Designing a minibinder against an Ignisphaera exosome protein

The surface that this binder covered, on an exosome protein from Ignisphaera, was a face of beta strands bordered by loops. The strands displayed valine, leucine and isoleucine side chains alongside polar and positively charged ones, and the loops added a phenylalanine and an acidic stretch.

The target sequence was: MQSPESRKVTLSEVIISTLCHATENCSKVKQAILNLIPPHIAPSTHIAENTVRGFYGNLITVLEARFKGEEAYSVLKHVANLLSELDRRYVVNSLEIRYDPKANKVFIRIDKQGAYLGKPAVSEGDDTVKLVLSFSMLRSAEGVRKLLEEIFFGKGAQG

The starting minibinder, 77 residues long, was: MSEFEKEMEKIIKEIVKKYGLTPEEEVALKVYYMPLKNWSPRDYEQFKRDGGFSPKQLKAMEELAKRYEELREEFNQ

A model of the two together, with the target as the first chain:
């Protein structure tokens, strides 16, 4: 009999990333990222900005904030607390289309305007903030699901 | 820097040379690598479609994605 419970899936990293298009105010787009970060972490967060020019001369800025270890858990818990219960259930119930077992990652898209307004909502649209969860220790869809359920709905949900 | 990232740096330089990318285009390719590595395939394809990239840039991005996937499989074995 195998004992997979002696090794547990661990959340190793959370990335919050989005685009700032040439027609957007990048300060507002950065605020959409900042709203997803716990207030005690956000002031010290570095948001990487990498700007390139497209074929037509249009500027495109890729924004990224990266969190590891305990901060990754804190960020994900913060986002979970901001999301509606319906959105949290939707993410977990649709995990098969969000989990990439090859990469051992979960991808969640958050409406960019909602994030900017401090009312993030899961979105399947195009203009989104990408929440990327990286897992380690085990490649297990069931393990990832259990960890997300604990974070979204378990005792950790009380704080 | 990890061995994986060191090999990716070599691959990026090979692509820059192969497609004759200018220094500005080389910087852009390195920036494009971030969504490739960190975003879902669906979000990356949307980025490619909506970014207004030239045919040369798109070919370089496509080769980078192919080489990334091949290297990732190599390191997972």
């Amino acid at each position: 009999m195998q004992s997979p419970e002696s090794r547990k899936v661990t959340l190793s990293e959370v990335i919050i990333s989005t685009l700032c298009h040439a027609t957007e105010n990048c300060s507002k787009v950065k605020q959409a990222i900042l709203n997803l970060i716990p207030p005690h972490i956000a002031p010290s967060t570095h948001i990487a900005e990498n700007t390139v020019r497209g074929f037509y001369g249009n500027l495109i800025t890729v924004l990224e904030a990266r969190f590891k270890g305990e901060e990754a858990y804190s960020v994900l818990k913060h986002v979970a607390n901001l999301l509606s219960e319906l959105d949290r259930r939707y993410v977990v119930n649709s995990l098969e289309i969000r989990y990439d077992p090859k990469a051992n990652k979960v991808f969640i898209r958050i409406d960019k305007q909602g994030a900017y307004l401090g009312k993030p909502a899961v979105s399947e649209g195009d203009d989104t903030v990408k929440l990327v969860l990286s897992f380690s220790m085990l490649r297990s869809a069931e393990g990832v699901r259990k960890l997300l359920e604990e974070i979204f709905f378990g005792k950790g949900a009380q704080g | 820097m990890s061995e994986f990232e060191k090999e990716m740096e070599k691959i990026i330089k090979e692509i820059v040379k192969k497609y004759g990318l200018t220094p500005e285009e080389e910087v852009a390719l390195k920036v494009y690598y971030m969504p490739l590595k960190n975003w879902s395939p669906r979000d990356y394809e949307q980025f490619k479609r909506d970014g207004g990239f030239s045919p040369k840039q798109l070919k370089a991005m496509e080769e980078l994605a192919k080489r990334y996937e091949e290297l990732r499989e190599e390191f997972n074995q």

The binder's second helix lay across target V52 and V62. The following loop and third helix reached target S17, L19, R109 and K130, and the acidic loop from E124 to D127. Another binder loop met target F55, and the fourth helix approached target K102.

Each variant carried one mutation in the binder and was compared with the incumbent, the best design up to that point. All structures were computer models, and all effects on binding were predicted from them rather than measured.

1. The first mutation was Q to E at position 46, in the third helix, where the glutamine rested against target D126. The variant came out ahead in the prediction and became the incumbent. The glutamate formed a salt bridge with target R109, which probably outweighed the like charge of target D126 nearby and some packing lost by binder D43 and F53.

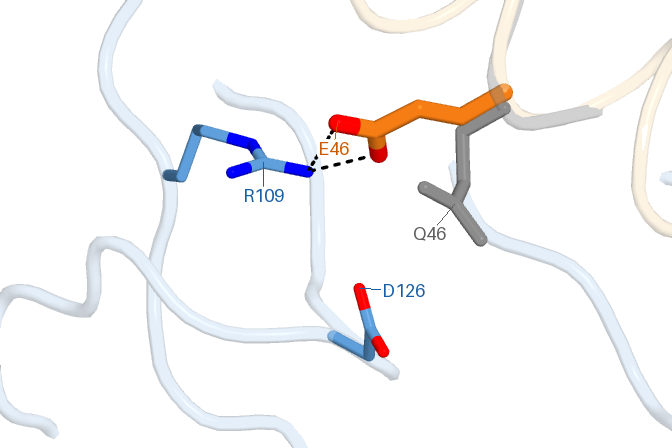
Q to E at position 46 is shown with target R109 and D126, with the old side chain gray, the new one orange and the target's residues blue. Throughout, dashed lines are the polar contacts of just the one model drawn; the text goes by what most predictions agree on, which may be fewer bonds.

2. Binder K37, in the second helix, made a backbone hydrogen bond to target K105. With K to N at position 37, the design came out behind in the prediction. The asparagine kept that same bond, so the contacts did not explain the setback.

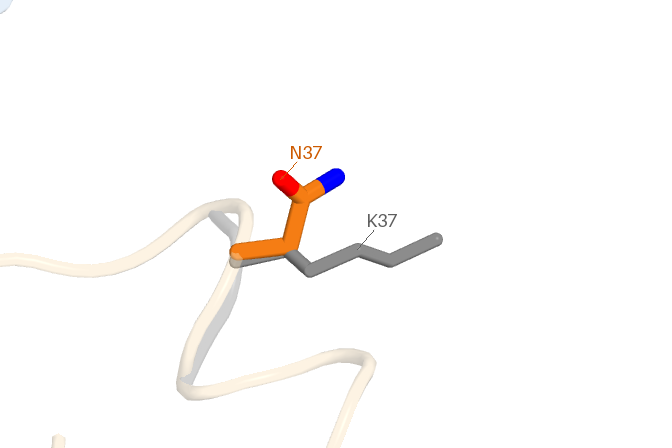
K to N at position 37 is shown, with no target residue near enough to draw.

3. Next came W to K at position 39, in the loop after the second helix. The tryptophan hydrogen-bonded to target S17 and lay against S17, L19 and K130. This variant came out far behind in the prediction, and the binder could not be placed reliably on the target. A flexible lysine presumably could not replace the broad ring, and it would have brought positive charge toward target K130.

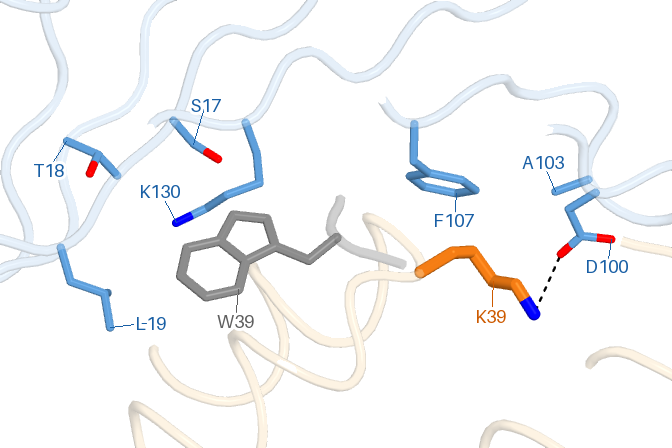
W to K at position 39 is shown with target residues including S17, T18, L19 and K130.

4. The binder's own I15, in the first helix, had no lasting contact with the target. Changing I to V at position 15 put the variant behind in the prediction. Valine made no lasting contact either. The smaller side chain may have supported the binder's fold less well, but the interface offered no explanation.

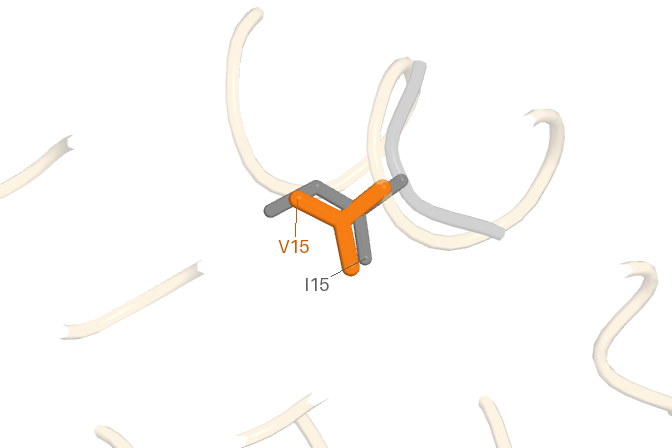
I to V at position 15 is shown, with no target residue within drawing range.

5. In the second helix, binder P35 only grazed target V62, and the mutation was P to F at position 35. It came out behind in the prediction. The phenylalanine did pack against V62, but contacts shifted elsewhere: binder V31 and M34 left target N50, binder F47 traded target L19 for V52, and binder R72 reached target D100 and K102. The rigid ring may have been too bulky to fit without disturbing its neighbours.

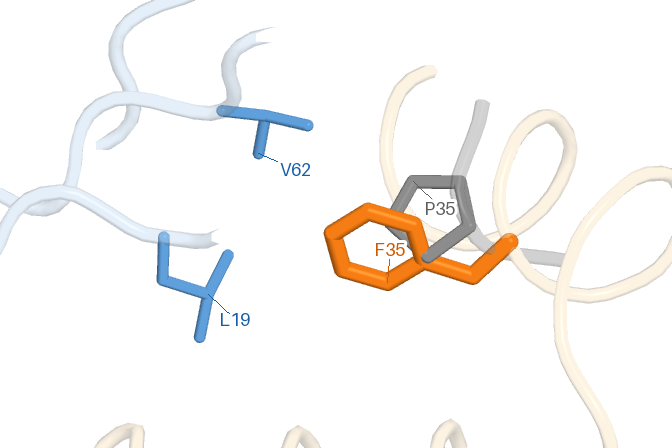
P to F at position 35 is shown beside target L19 and V62.

6. The mutation S to L at position 54 replaced a loop serine that leaned on target F55. In the prediction, this variant fell behind the incumbent. Leucine touched the same ring and found no new partner, suggesting that extra hydrophobic bulk had little to offer at this spot.

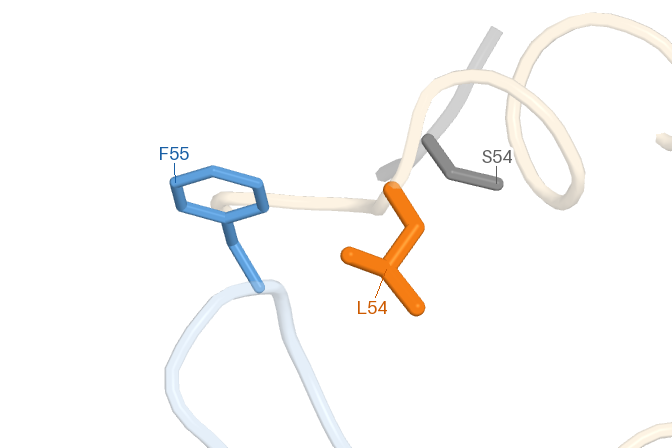
S to L at position 54 is shown beside target F55.

7. Binder F47, in the third helix, sat against target L19. The variant with F to R at position 47 came out far behind in the prediction, and no trustworthy bound arrangement emerged. The likely difficulty was that a charged group, costly to remove from water, had replaced a ring facing a hydrophobic part of the strands.

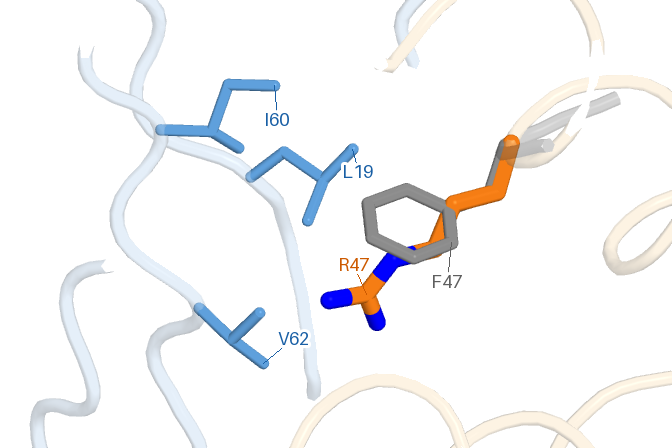
F to R at position 47 is shown with target L19, I60 and V62.

8. At the end of the second helix, N to F at position 38 replaced an asparagine that touched target I15 and hydrogen-bonded to target E64. The prediction placed this variant far behind. The ring packed against target I15 and R66, and binder F53 regained target I60, but the bond to E64 was gone. A small polar side chain apparently suited this partly charged patch better than a large nonpolar one.

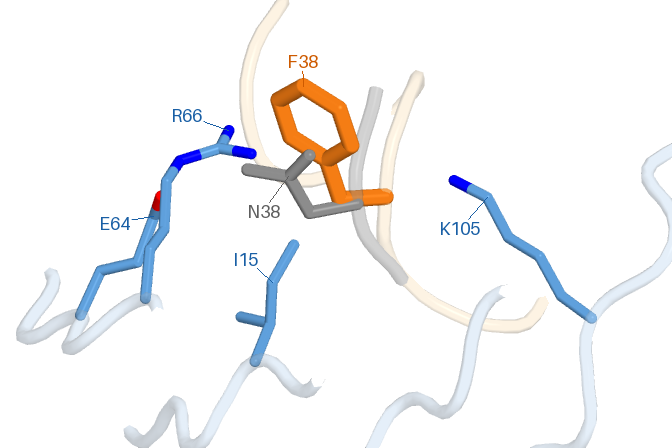
N to F at position 38 is shown with target I15, E64, R66 and K105.

9. The proline that just brushed target V62 was changed again, this time P to L at position 35. The variant came out far ahead in the prediction and became the incumbent, carrying both L35 and E46. Leucine packed against V62, as did binder M34, while binder S40 gained a hydrogen bond to target R109 and binder R42 gained one to the backbone of target G125. Binder E46 lost its salt bridge to target R109, and binder F47 left target L19. Leucine probably fitted against the valine better than proline or the bulkier phenylalanine, and it also suits a helix well.

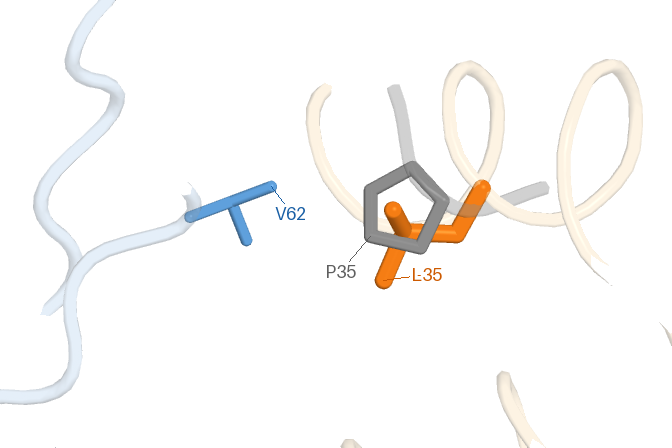
P to L at position 35 is shown beside target V62.

10. Earlier in the same helix, binder A28 touched target V52. With A to M at position 28, the design came out about level in the prediction, and the incumbent stayed. Methionine also touched V52, but binder F47 lost its contact there and binder R72 lost its salt bridge to target D100. The longer side chain may simply have exchanged one source of packing for another.

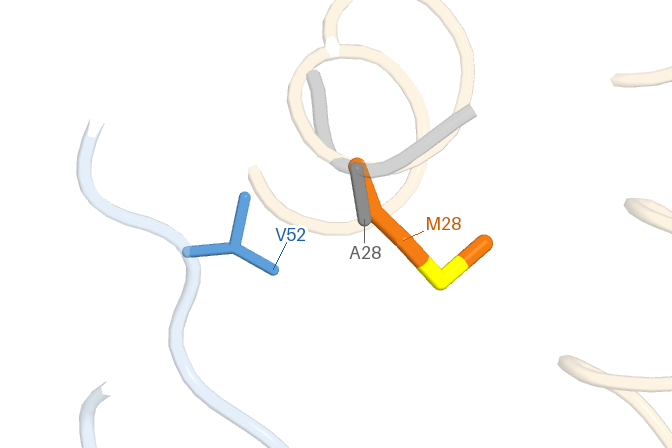
A to M at position 28 is shown beside target V52.

11. Binder R42, in the third helix, lay against target R109 despite their like charges, and hydrogen-bonded to the backbone of target E124 and G125. The mutation R to Q at position 42 left the prediction essentially unchanged and was not kept. Glutamine preserved the packing and backbone bonds and added a hydrogen bond to R109. Hydrogen bonding therefore seemed to matter more here than charge.

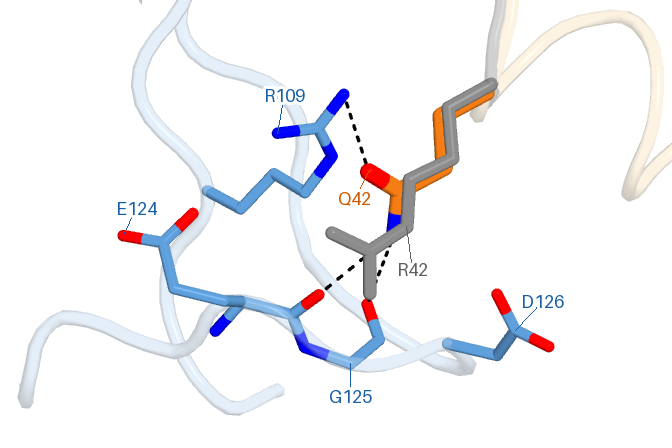
R to Q at position 42 is shown with target R109, E124, G125 and D126.

12. The same arginine, bonded to the backbone of the target's acidic loop, was then changed from R to W at position 42. This variant came out behind in the prediction. Tryptophan still lay against target R109, but the bonds to target E124 and G125 disappeared, as did the one from binder S40 to R109. Losing these polar links, which glutamine had preserved, was the likely cost.

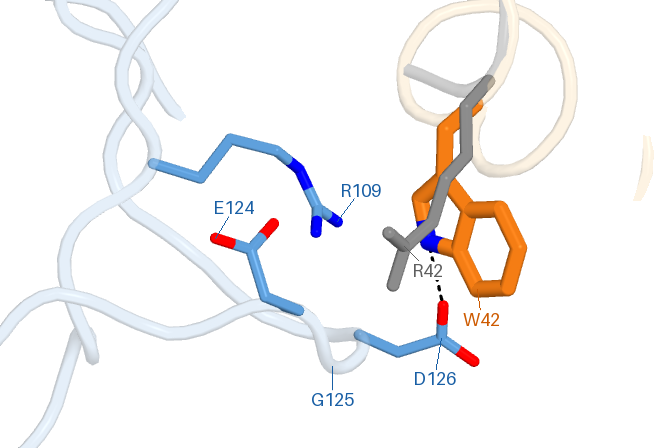
R to W at position 42 is shown with target R109, E124, G125 and D126.

13. Binder D43, in the third helix, formed salt bridges with target R109 and K130 and packed against the lysine. Changing D to N at position 43 sent the design far behind in the prediction. Asparagine kept the packing and hydrogen-bonded to R109, but the salt bridges vanished, along with the bonds from binder S40 to target R109 and binder R42 to target G125. Since the shape hardly changed, the probable cause was losing the charge with little to compensate.

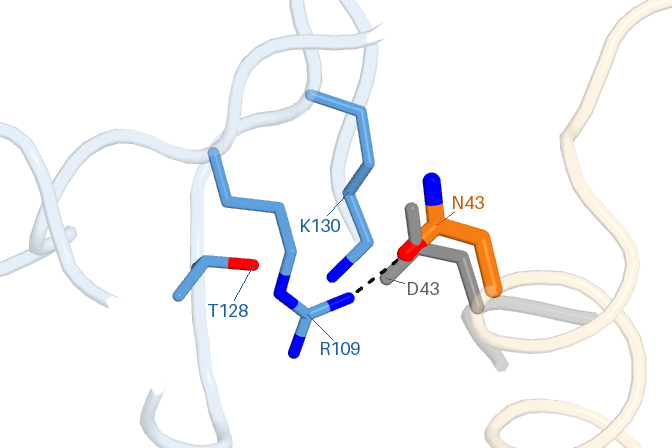
D to N at position 43 is shown with target R109, T128 and K130.

14. In the fourth helix, R to A at position 72 removed an arginine that formed a salt bridge with target D100 and touched target K102. The variant came out roughly even in the prediction and was not carried forward. Alanine made no consistent contact, which suggested that the arginine's interactions contributed little, as is common for exposed salt bridges.

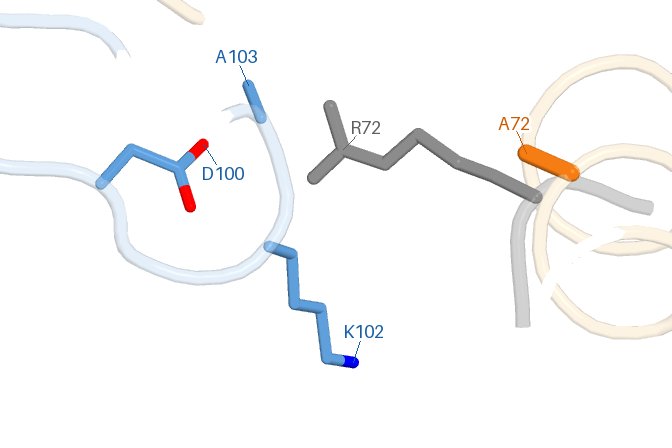
R to A at position 72 is shown with target D100, K102 and A103.

15. The mutation K to N at position 37 was repeated, now with binder L35 present and the lysine still making its backbone hydrogen bond to target K105. This time the variant came out about level in the prediction, and the incumbent remained. The bond again survived. The earlier penalty apparently depended on the surrounding design, though the contacts did not show how.

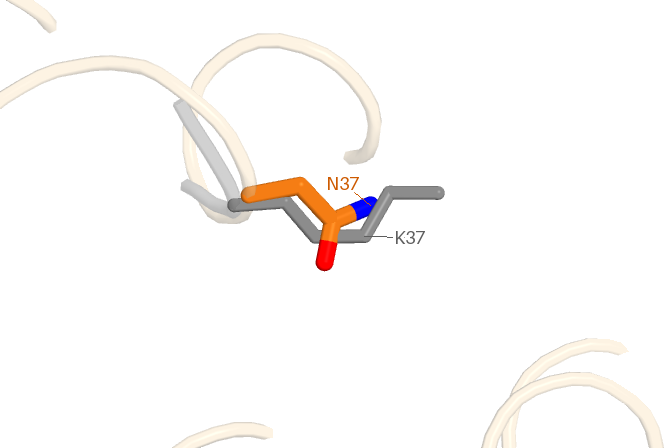
K to N at position 37 is shown, with no target residue close enough to include.

16. Next was D to Y at position 43, replacing the aspartate that paired with target R109 and K130. The prediction put this variant on a par with the incumbent, which was retained. Tyrosine gave up the salt bridges but packed against target S17, T18, L19 and K130, hydrogen-bonding to S17 and the backbone of T18. Binder W39 lost its contacts with target S17, T18 and L19 and picked up target I15. This rearranged packing plausibly made up for the missing charge.

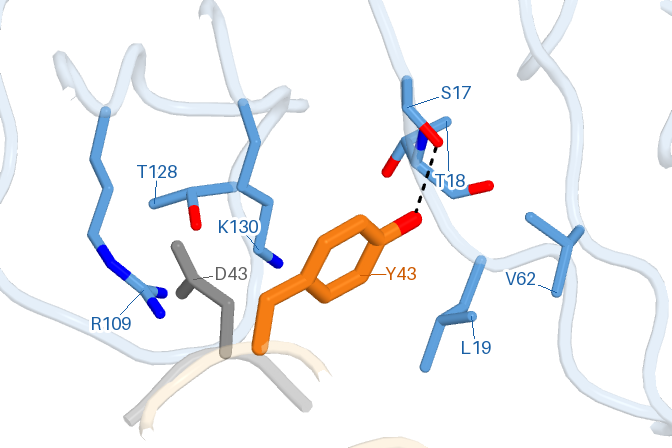
D to Y at position 43 is shown with target residues including S17, T18, L19, R109 and K130.

17. Another variant changed that salt-bridging aspartate from D to Q at position 43. It came out far behind in the prediction. Glutamine kept only the packing against target K130, and the bonds from binder S40 to target R109 and binder R42 to target G125 were lost. Like asparagine, it seemed to surrender the charge without supplying tyrosine's broad alternative contacts.

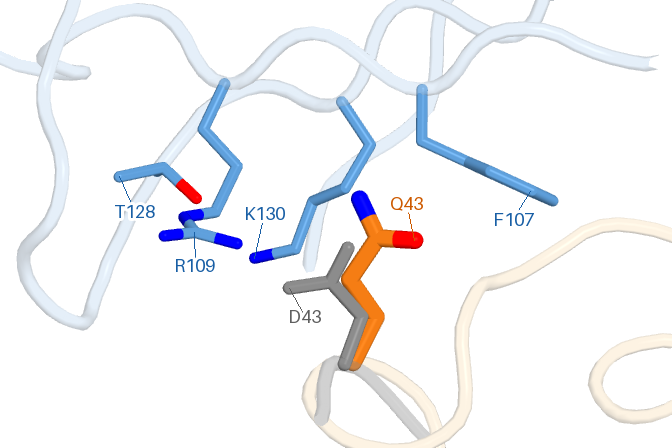
D to Q at position 43 is shown with target F107, R109, T128 and K130.

18. Binder E24, in the second helix, lay against target R53 and formed a salt bridge with it. After E to Q at position 24, the design came out neither ahead nor behind in the prediction, so the glutamate stayed. Glutamine scarcely reached R53, implying that this charge pair carried little of the predicted binding.

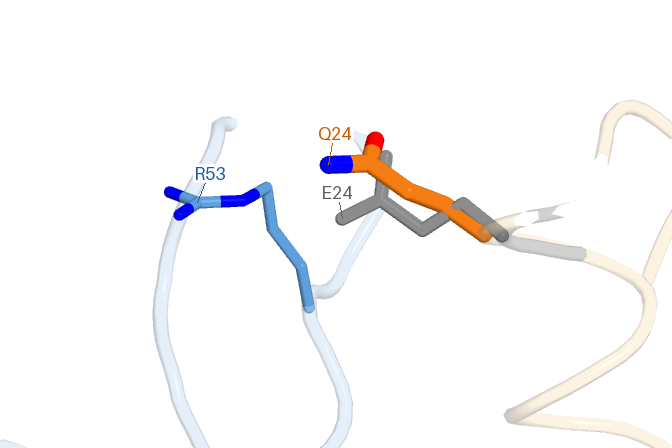
E to Q at position 24 is shown beside target R53.

19. The loop serine resting on target F55 was changed from S to D at position 54. This variant came out about even in the prediction and was not adopted. Aspartate kept the contact with F55. Taken with the leucine result, this suggested that a small polar residue suited the loop.

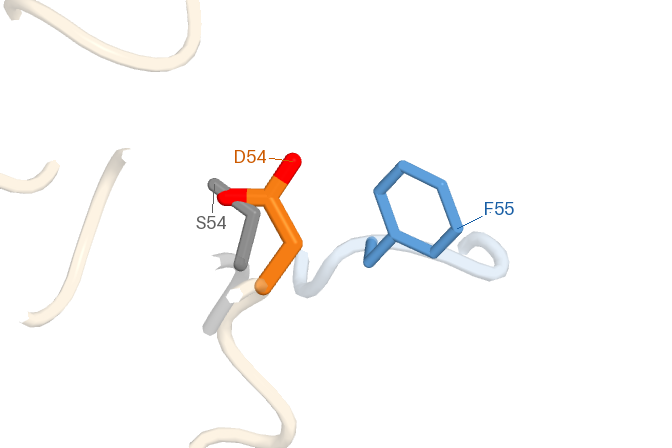
S to D at position 54 is shown beside target F55.

The best design overall was variant 9, which combined Q to E at position 46 with P to L at position 35. It came out far ahead of the starting design in the prediction, and its interface was modelled with confidence.

Its sequence was: MSEFEKEMEKIIKEIVKKYGLTPEEEVALKVYYMLLKNWSPRDYEEFKRDGGFSPKQLKAMEELAKRYEELREEFNQ

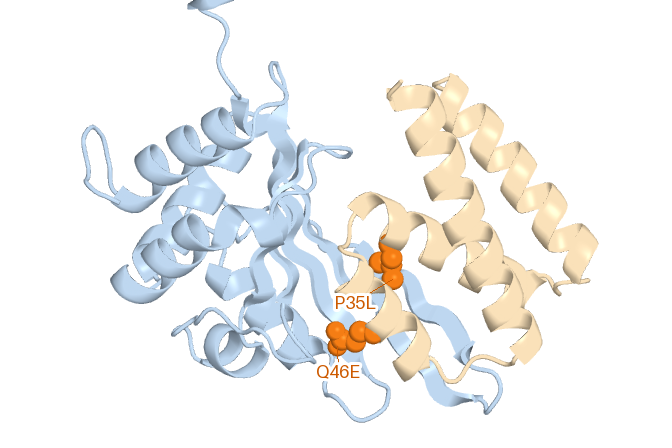
The whole final complex is shown with the target pale blue, the binder pale orange and the mutated side chains, L35 and E46, as orange spheres.

So what did this target want from a binder? The predictions favored well-fitted hydrophobic side chains over its strands: leucine at binder position 35 against target V62, tryptophan at 39 across target S17, T18, L19 and K130, and phenylalanine at 47, which ended up against target V52, I60 and V62.

Beside that packing, they favored negative charge facing target R109 and K130. This came from aspartate at binder position 43 and glutamate at 46, the latter paired with K130 in the final model. Tyrosine was a comparable alternative at 43. Position 42 did best with a hydrogen-bond donor, arginine or glutamine, that reached the backbone of the target's acidic loop, and position 38 with its small polar asparagine. Binder positions 24, 28 and 72 tolerated the mutations tried.

The predictions argued against positive charge in place of the rings at binder positions 39 and 47, neutral amides at 43, and bulky aromatics at 35, 38 and 42. They also disfavored leucine at 54 and, away from the interface, shortening the binder's I15 to valine.